The binder in this design run covers a stretch of beta sheet on a bacterial SnoaL-like domain-containing protein, along with nearby loops and a short helix. That surface mixes aromatic rings, methionines and charged side chains. All the structures and outcomes here come from computation, and none from measurement.

The target sequence is: MLFENQGRKNIGIIEAWVDAFNRADAQLLASLYAEGATNHLMMQQPVIGRSNIREAFQQEFEEAQMFCIIEKIEGENHWATLEWKDPNGLKGHGYFEIKDEKIVFQRGYWDKLSFLHFHSPNQSRN

The starting design, a 70-residue minibinder and the first lead, is: MLPERVAIFAFVQIPGEPAGFGTRPSNALADPEEIARAQRELAAELARRAAEHGITDYEIVFEVFPIDRR

A model of the two together, with the target as the first chain:
């Protein structure tokens, strides 16, 4: 059994994720993901691979400015969950799977219609 | 071995659009009746939010993830 402080490590990774997101630093944010990681936001196709995840975040940061305020992080063993809001009252929630201190799978959504995906060229065509 | 708890995520999916929204996940015991109850509460919340946005043609989708040790 592997249960001592894995939860604290997982929580720390999500805190780093939020910090990188709030810096709009796509390279730093992507470094938290495993090479073959999947990021699947419920309003778009899954993004597979660290490089593709970096590019997707880079495009989002260029199209919109968002700020993530942590409301709650839980984590243990292989997983973490994040509940967050922005200054305008938009809320979001995420589920993360973590292995070897890297995010291997992420599933997330906004609690309002998110226009970030409407502004992404990779989501629309081509 | 079954997980003791699950996180239940729910979201509104708008047909033909890459748009939608979710709501706060519900943590529930991994018991079919508890999961169904949580799903109904999440669906009711999402239906209220869809109405606030004037969305009348949508589907509610659920995803359930383990949040205990395996």
């Amino acid at each position: 059994m592997l249960f001592e402080n894995q939860g604290r490590k997982n929580i720390g990774i999500i805190e780093a994720w939020v910090d990188a997101f709030n810096r709009a630093d796509a390279q730093l944010l992507a470094s938290l993901y495993a090479e073959g990681a999947t990021n699947h936001l419920m309003m778009q196709q899954p993004v597979i691979g660290r490089s593709n995840i970096r590019e997707a975040f880079q495009q989002e940061f260029e199209e919109a400015q968002m700020f993530c305020i942590i409301e709650k992080i839980e984590g243990e063993n292989h997983w973490a969950t994040l509940e967050w809001k922005d200054p305008n009252g938009l809320k979001g929630h995420g589920y993360f799977e973590i292995k070897d201190e890297k995010i291997v799978f992420q599933r997330g959504y906004w609690d309002k219609l998110s226009f970030l995906h409407f502004h992404s060229p990779n989501q629309s065509r081509n | 071995m079954l997980p003791e708890r699950v996180a239940i995520f729910a979201f509104v999916q708008i047909p033909g659009e890459p748009a939608g929204f979710g709501t706060r996940p519900s943590n529930a015991l991994a018991d079919p009746e508890e999961i169904a109850r949580a799903q109904r509460e999440l669906a009711a919340e999402l239906a209220r939010r869809a109405a606030e946005h004037g969305i009348t043609d949508y589907e509610i989708v659920f995803e359930v993830f383990p949040i205990d040790r395996r």

Each trial makes substitutions in the binder and is compared with the current lead.

Problem: What do F11->Y and Q13->R do to the binder's first strand?

Solution: Predicted binding is about the same, so the lead stays. F11 rests against target M42, while Y11 also reaches M43 and Y109. R13 meets target M43, where Q13 has no steady partner. Extra contacts need not bring a gain.

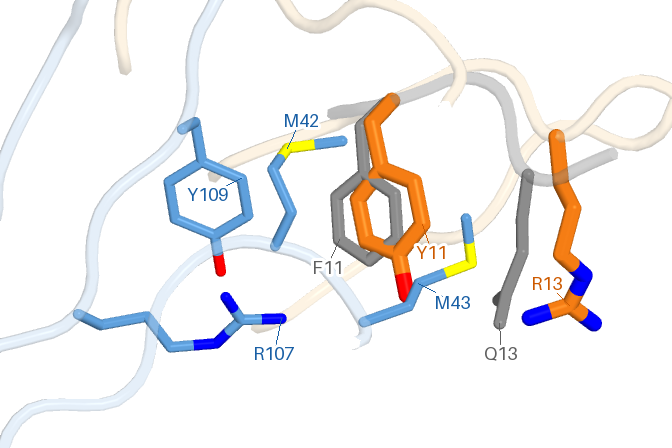
F11->Y and Q13->R near target M42, M43, R107 and Y109, with old side chains gray, new ones orange and target residues blue. Each close-up shows one of several predicted models, with close polar atoms joined by dashes; only those that persist from model to model count as bonds in the text.

Problem: How about F11->D with E17->A?

Solution: The variant is predicted to bind more weakly, and its placement is uncertain. Aspartate puts a charge where a ring meets target M42, plausibly a poor match for methionine. E17, in a loop, has no steady contact to lose.

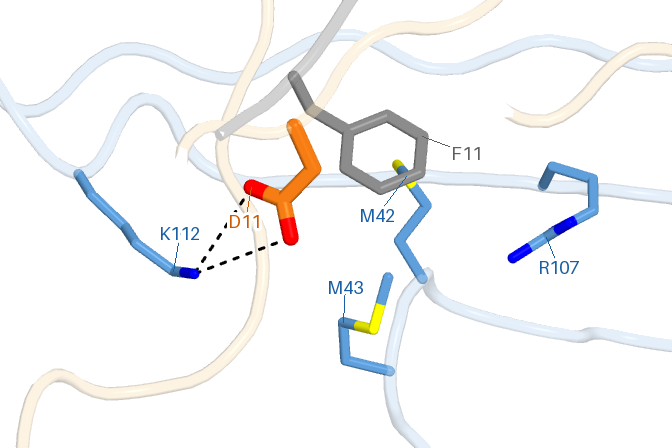
F11->D beside target M42, M43, R107 and K112.

Problem: What follows from F11->A and R70->M?

Solution: Weaker binding is predicted, with no reliable model of the complex. Alanine removes the ring lying on target M42, whereas binder R70 only grazes target N77. Lost nonpolar surface at position 11 is a likely explanation.

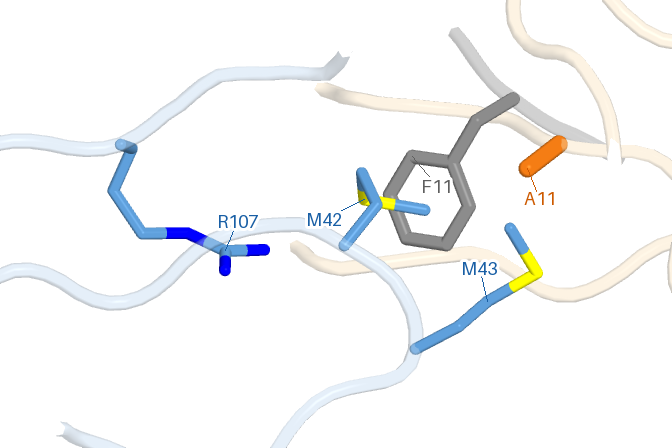
F11->A beside target M42, M43 and R107.

Problem: What if F11->Y is paired with P66->I?

Solution: This pair is predicted to bind more weakly and cannot be placed with confidence. Tyrosine keeps a ring for target M42 and was tolerated earlier, so suspicion falls on position 66. There, in the fourth strand, proline may hold the backbone in shape for its hydrogen bond to target Y95.

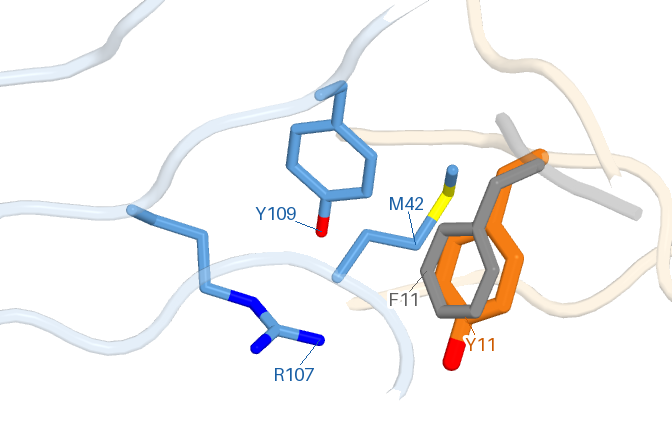
F11->Y beside target M42, R107 and Y109.

Problem: How does the binder respond to R24->M and E63->L?

Solution: It is predicted to bind more weakly, with an unsettled pose. In the lead, loop residue R24 lies against target E83 and its backbone bonds to H93, while E63 forms a salt bridge with target R107. Both substitutions remove a charge facing an opposite one, so either could be responsible.

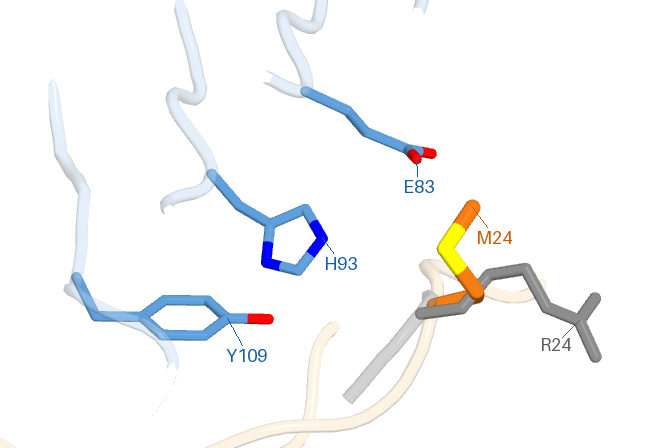
R24->M beside target E83, H93 and Y109.

Problem: What comes of G22->P and E63->D?

Solution: The design is predicted to bind far more tightly and becomes the current lead. G22, in the second strand, only brushes target Y109 and D111, but P22 nestles against both, plus M42 and W110. The shorter D63 keeps the salt bridge to target R107, and also touches and hydrogen-bonds to Y109. Binder R24 loses its contact with target E83, and binder N27 its hydrogen bond to target E74. Proline may fill a gap and stiffen the backbone while aspartate fits more closely, but their shares cannot be separated.

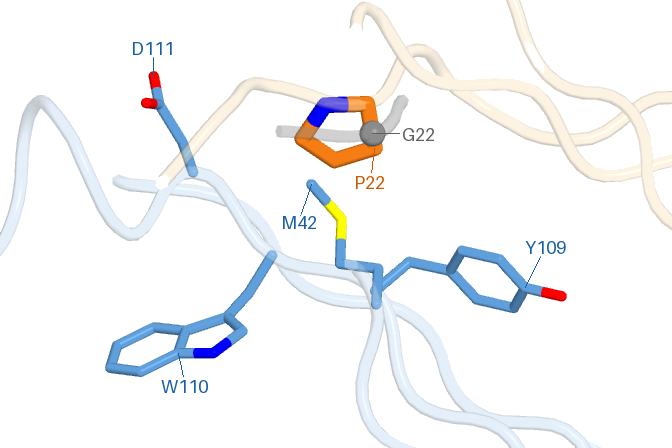
G22->P beside target M42, Y109, W110 and D111.

Problem: With those carried forward, what do F9->Q and P18->F do?

Solution: Predicted binding is far weaker, and no dependable pose emerges. F9, in the first strand, lies across target H93, G94, Y95 and Y109, an aromatic patch that flexible, polar glutamine probably covers poorly. Loop residue P18 only skims target M43, though replacing it could alter the loop.

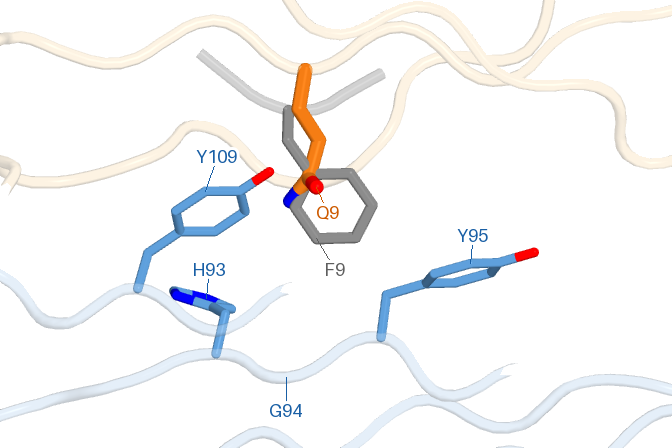
F9->Q beside target H93, G94, Y95 and Y109.

Problem: What is the effect of P66->V and I67->R?

Solution: The variant is predicted to bind far more weakly. R67 keeps isoleucine's contact with target W79 and adds a salt bridge to E74, but V66 loses the backbone hydrogen bond to target Y95. Binder F9, D68 and R69 also lose contacts with target G94, N77 and E76, respectively. The new charge pair apparently cannot offset this wider loosening.

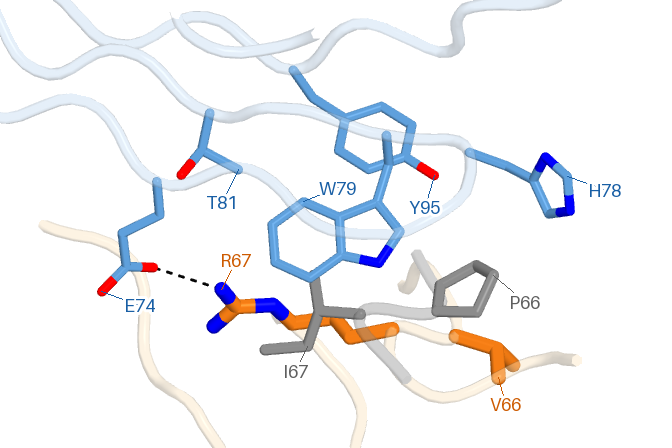
I67->R and P66->V near target E74, H78, W79, T81 and Y95.

Problem: How do F21->Y and D63->T fare?

Solution: Much weaker binding is predicted, with the binder's position in doubt. F21, in the second strand, sits against target D111, and tyrosine adds a hydroxyl that may not fit. Neutral threonine cannot reproduce D63's salt bridge to target R107, which is another plausible cost.

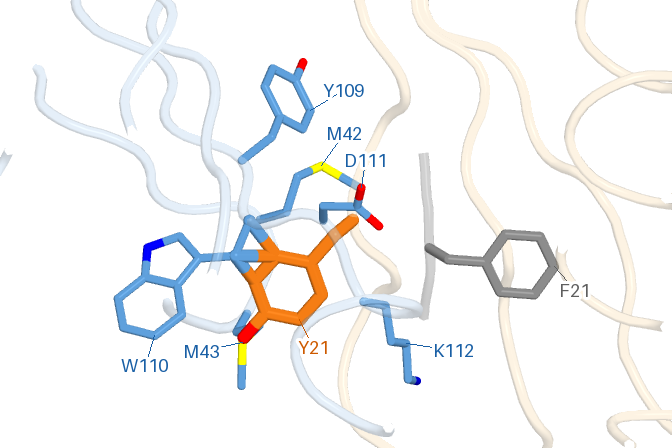
F21->Y beside target M42, M43 and Y109 through K112.

Problem: What happens with F9->W and G20->H?

Solution: The pair is predicted to bind far more weakly, without a trustworthy pose. Tryptophan stays aromatic but may be too large for F9's site by target H93 and Y95. G20, in the second strand, passes lightly over target M42, M43 and W110 through L113, where histidine may lack room.

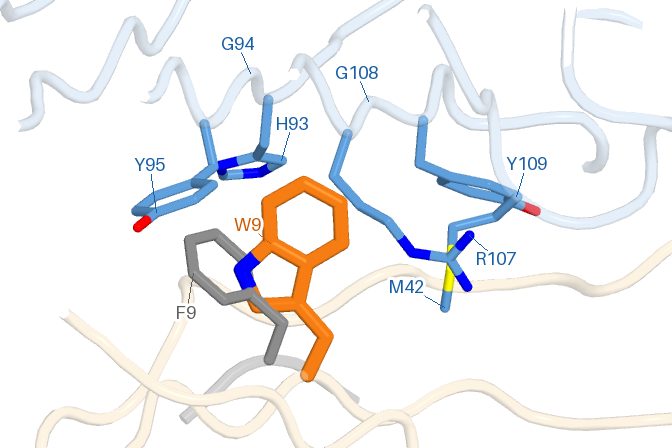
F9->W beside target M42, H93, G94, Y95, R107 and Y109.

Problem: And G20->Y together with D63->Q?

Solution: Binding is predicted to be far weaker, and the docking is uncertain. Tyrosine adds bulk where glycine runs close to target W110 and K112. Glutamine can hydrogen-bond but has no charge for target R107. Crowding, the lost charge or both could explain the result.

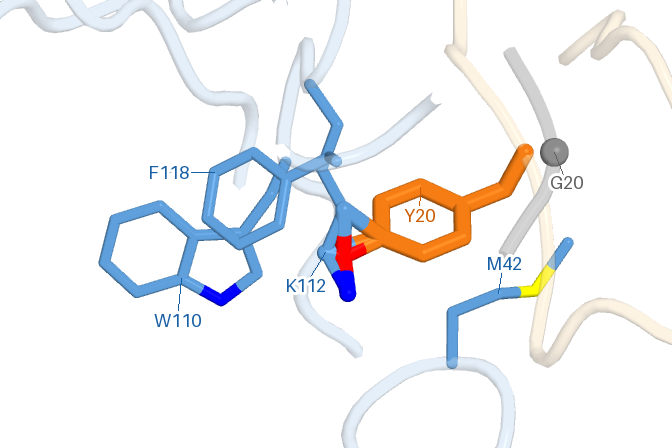
G20->Y beside target M42, W110, K112 and F118.

Problem: Where do F9->E and P22->W leave the design?

Solution: It is predicted to bind far more weakly, with no clear placement. Glutamate brings a charge to the target's aromatic patch around Y95. Tryptophan replaces the compact proline tucked against target M42, Y109, W110 and D111, and may overfill that space.

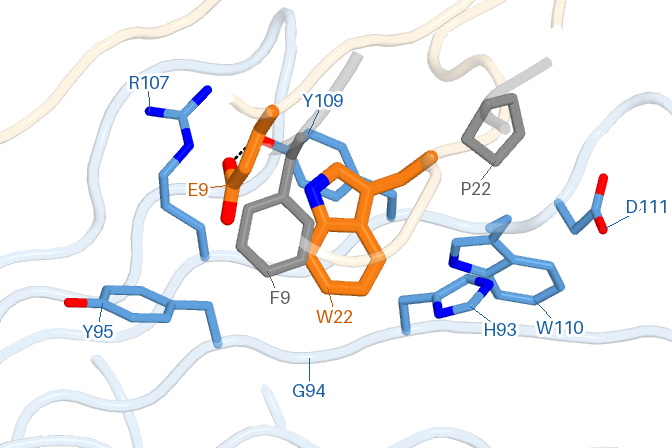
P22->W and F9->E near target H93, Y95, R107, Y109, W110 and D111.

Problem: What do F21->N and F65->V bring?

Solution: They bring a large predicted weakening and an unresolved pose. F21's ring meets target D111, and F65, in the fourth strand, lies against target Y95, F105 and the long side chain of R107. Both smaller replacements probably leave surface uncovered.

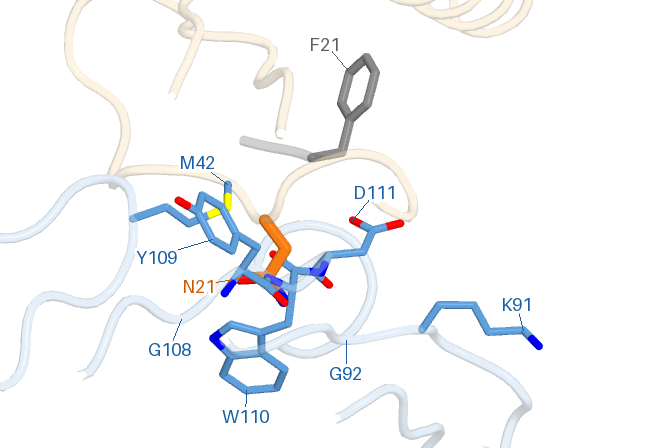
F21->N, laid onto the earlier design's pose, near target M42, K91, Y109, W110 and D111.

Problem: How do F9->L and R49->L compare with the lead?

Solution: The variant is predicted to bind far more weakly and has no convincing pose. Leucine is nonpolar but lacks the flat ring that F9 presents to target H93, Y95 and Y109. On the binder's helix, R49->L removes the charge that pairs with target D111. Every replacement of F9 has come with a second substitution, so its importance remains an inference.

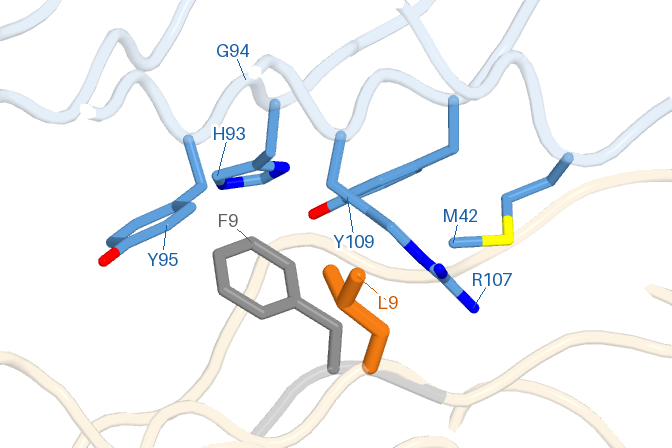
F9->L beside target M42, H93, G94, Y95, R107 and Y109.

Problem: What results from F11->Y with D31->T?

Solution: This design is predicted to bind more tightly and takes over as the current lead. F11 by now touches target M42, M43 and Y109; Y11 keeps these contacts and adds a hydrogen bond to R107. Loop position 31 has no steady target contact before or after. The hydroxyl is a plausible contributor, but T31 may act indirectly, and tyrosine's earlier pairings on the starting design gave no gain.

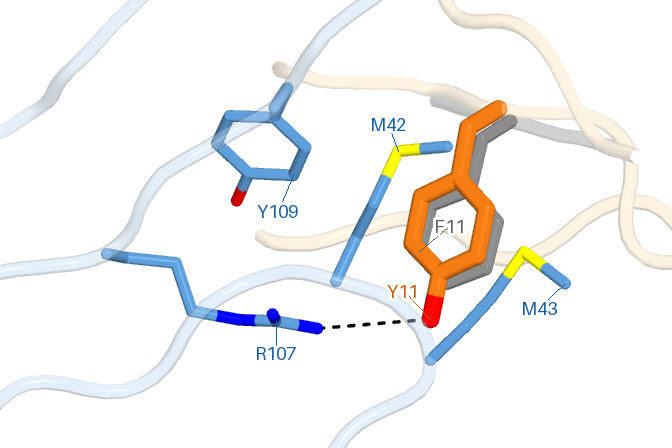
F11->Y beside target M42, M43, R107 and Y109.

Problem: Building on that design, what do A7->L and Q13->R change?

Solution: Predicted binding is essentially unchanged, and the lead stays. L7, in the first strand, reaches target W79 and Y95, where alanine has no steady contact, but R13 gives up Q13's contact with target M43. Binder I67 gains a backbone bond to target W79, while binder P66 and D68 lose theirs to Y95 and W79, and F9 leaves target G94. The gains and losses seem to cancel.

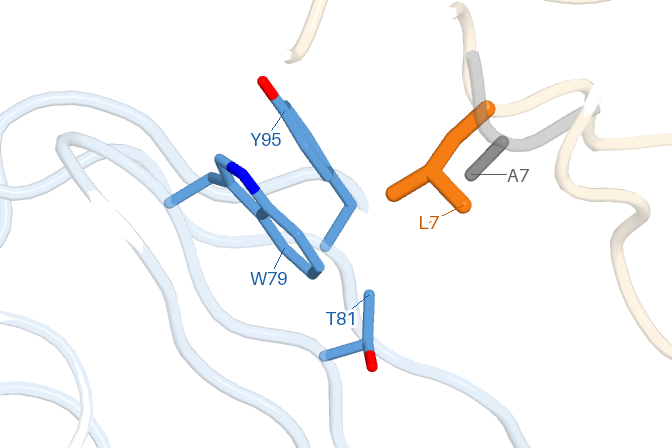
A7->L beside target W79, T81 and Y95.

Problem: What about the loop substitutions A19->G and T23->V?

Solution: The variant is predicted to bind about as tightly, so neither is kept. Position 19 still only brushes target M43, K112 and L116, now also L113, and position 23 still grazes target H93. Such light contacts may tolerate small changes. A new salt bridge from binder R69 to target E76 brings no evident benefit.

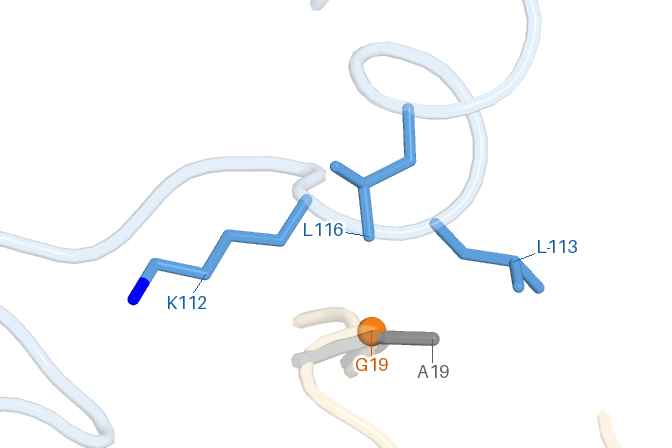
A19->G beside target K112, L113 and L116.

Problem: What do T23->E and R70->L do?

Solution: Far weaker binding is predicted, and the pose is unreliable. Binder T23 and R70 make only glancing contact with target H93 and N77, so the contacts do not explain the drop. Both substitutions make the binder more negative, which might matter near the target's acidic residues.

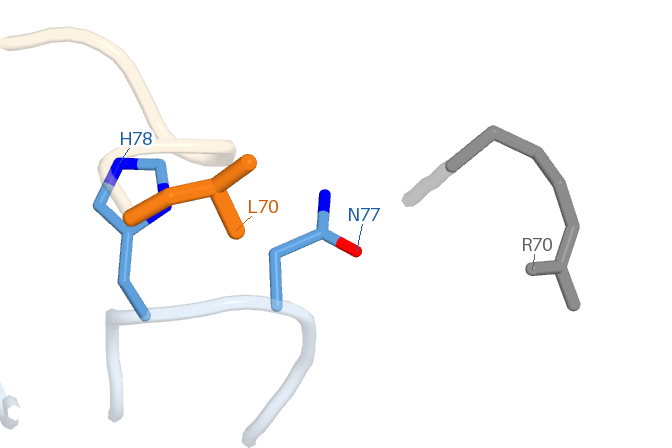
R70->L, laid onto the earlier design's pose, beside target N77 and H78.

Problem: How does the design take Y11->F and I67->T?

Solution: It is predicted to bind more weakly. F11 keeps target M42 and Y109 but loses M43 and the hydrogen bond to R107. T67 still meets target W79, with a smaller, more polar side chain, and binder A19 gains contact with target L116. The result fits a useful hydroxyl at position 11, though T67 could share the cost.

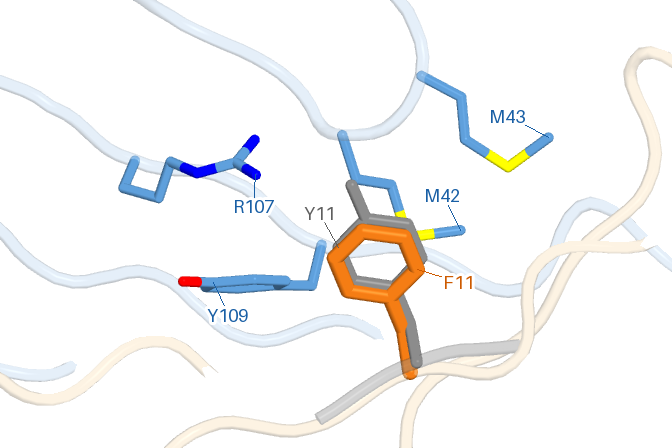
Y11->F beside target M42, M43, R107 and Y109.

The best design overall carries F11->Y, G22->P, D31->T and E63->D. It is predicted to bind far more tightly than the start, with a confidently modelled interface.

Its sequence is: MLPERVAIFAYVQIPGEPAGFPTRPSNALATPEEIARAQRELAAELARRAAEHGITDYEIVFDVFPIDRR

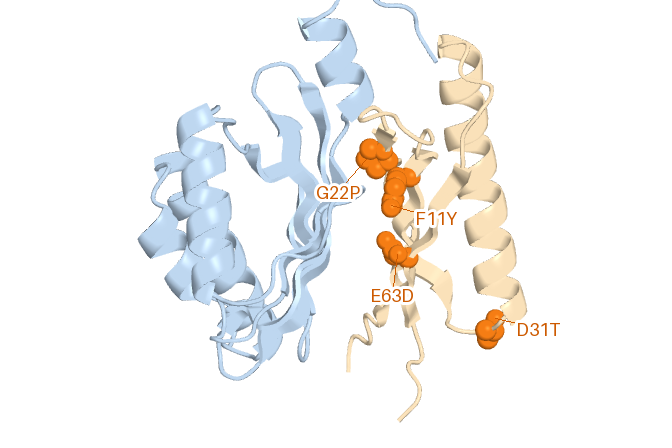
The whole final complex, with the target pale blue, the binder pale orange and side chains that differ from the start as orange spheres.

Allowing for the paired substitutions, the predictions favor rings and compact side chains around target Y109. They favor phenylalanine at binder position 9 over target H93 and Y95, at 21 against L113, and at 65 against Y95, F105 and R107. Tyrosine at 11 covers target M42 and M43 and bonds to R107, while proline at 22 fits against Y109 and W110.

They also favor complementary charges, with aspartate at 63 for target R107 and arginines at 24 and 49 for target E83 and D111. Along the backbone, glycine at 20 hydrogen-bonds to target K112 and L113 in the final model, and proline at 66 to Y95, while nonpolar I67 rests on target W79.

The changes to avoid, on these predictions, are bulky side chains at 20 or 22, loss of the ring at 11, neutral residues at 63, and replacement of F9, F21, F65 or P66.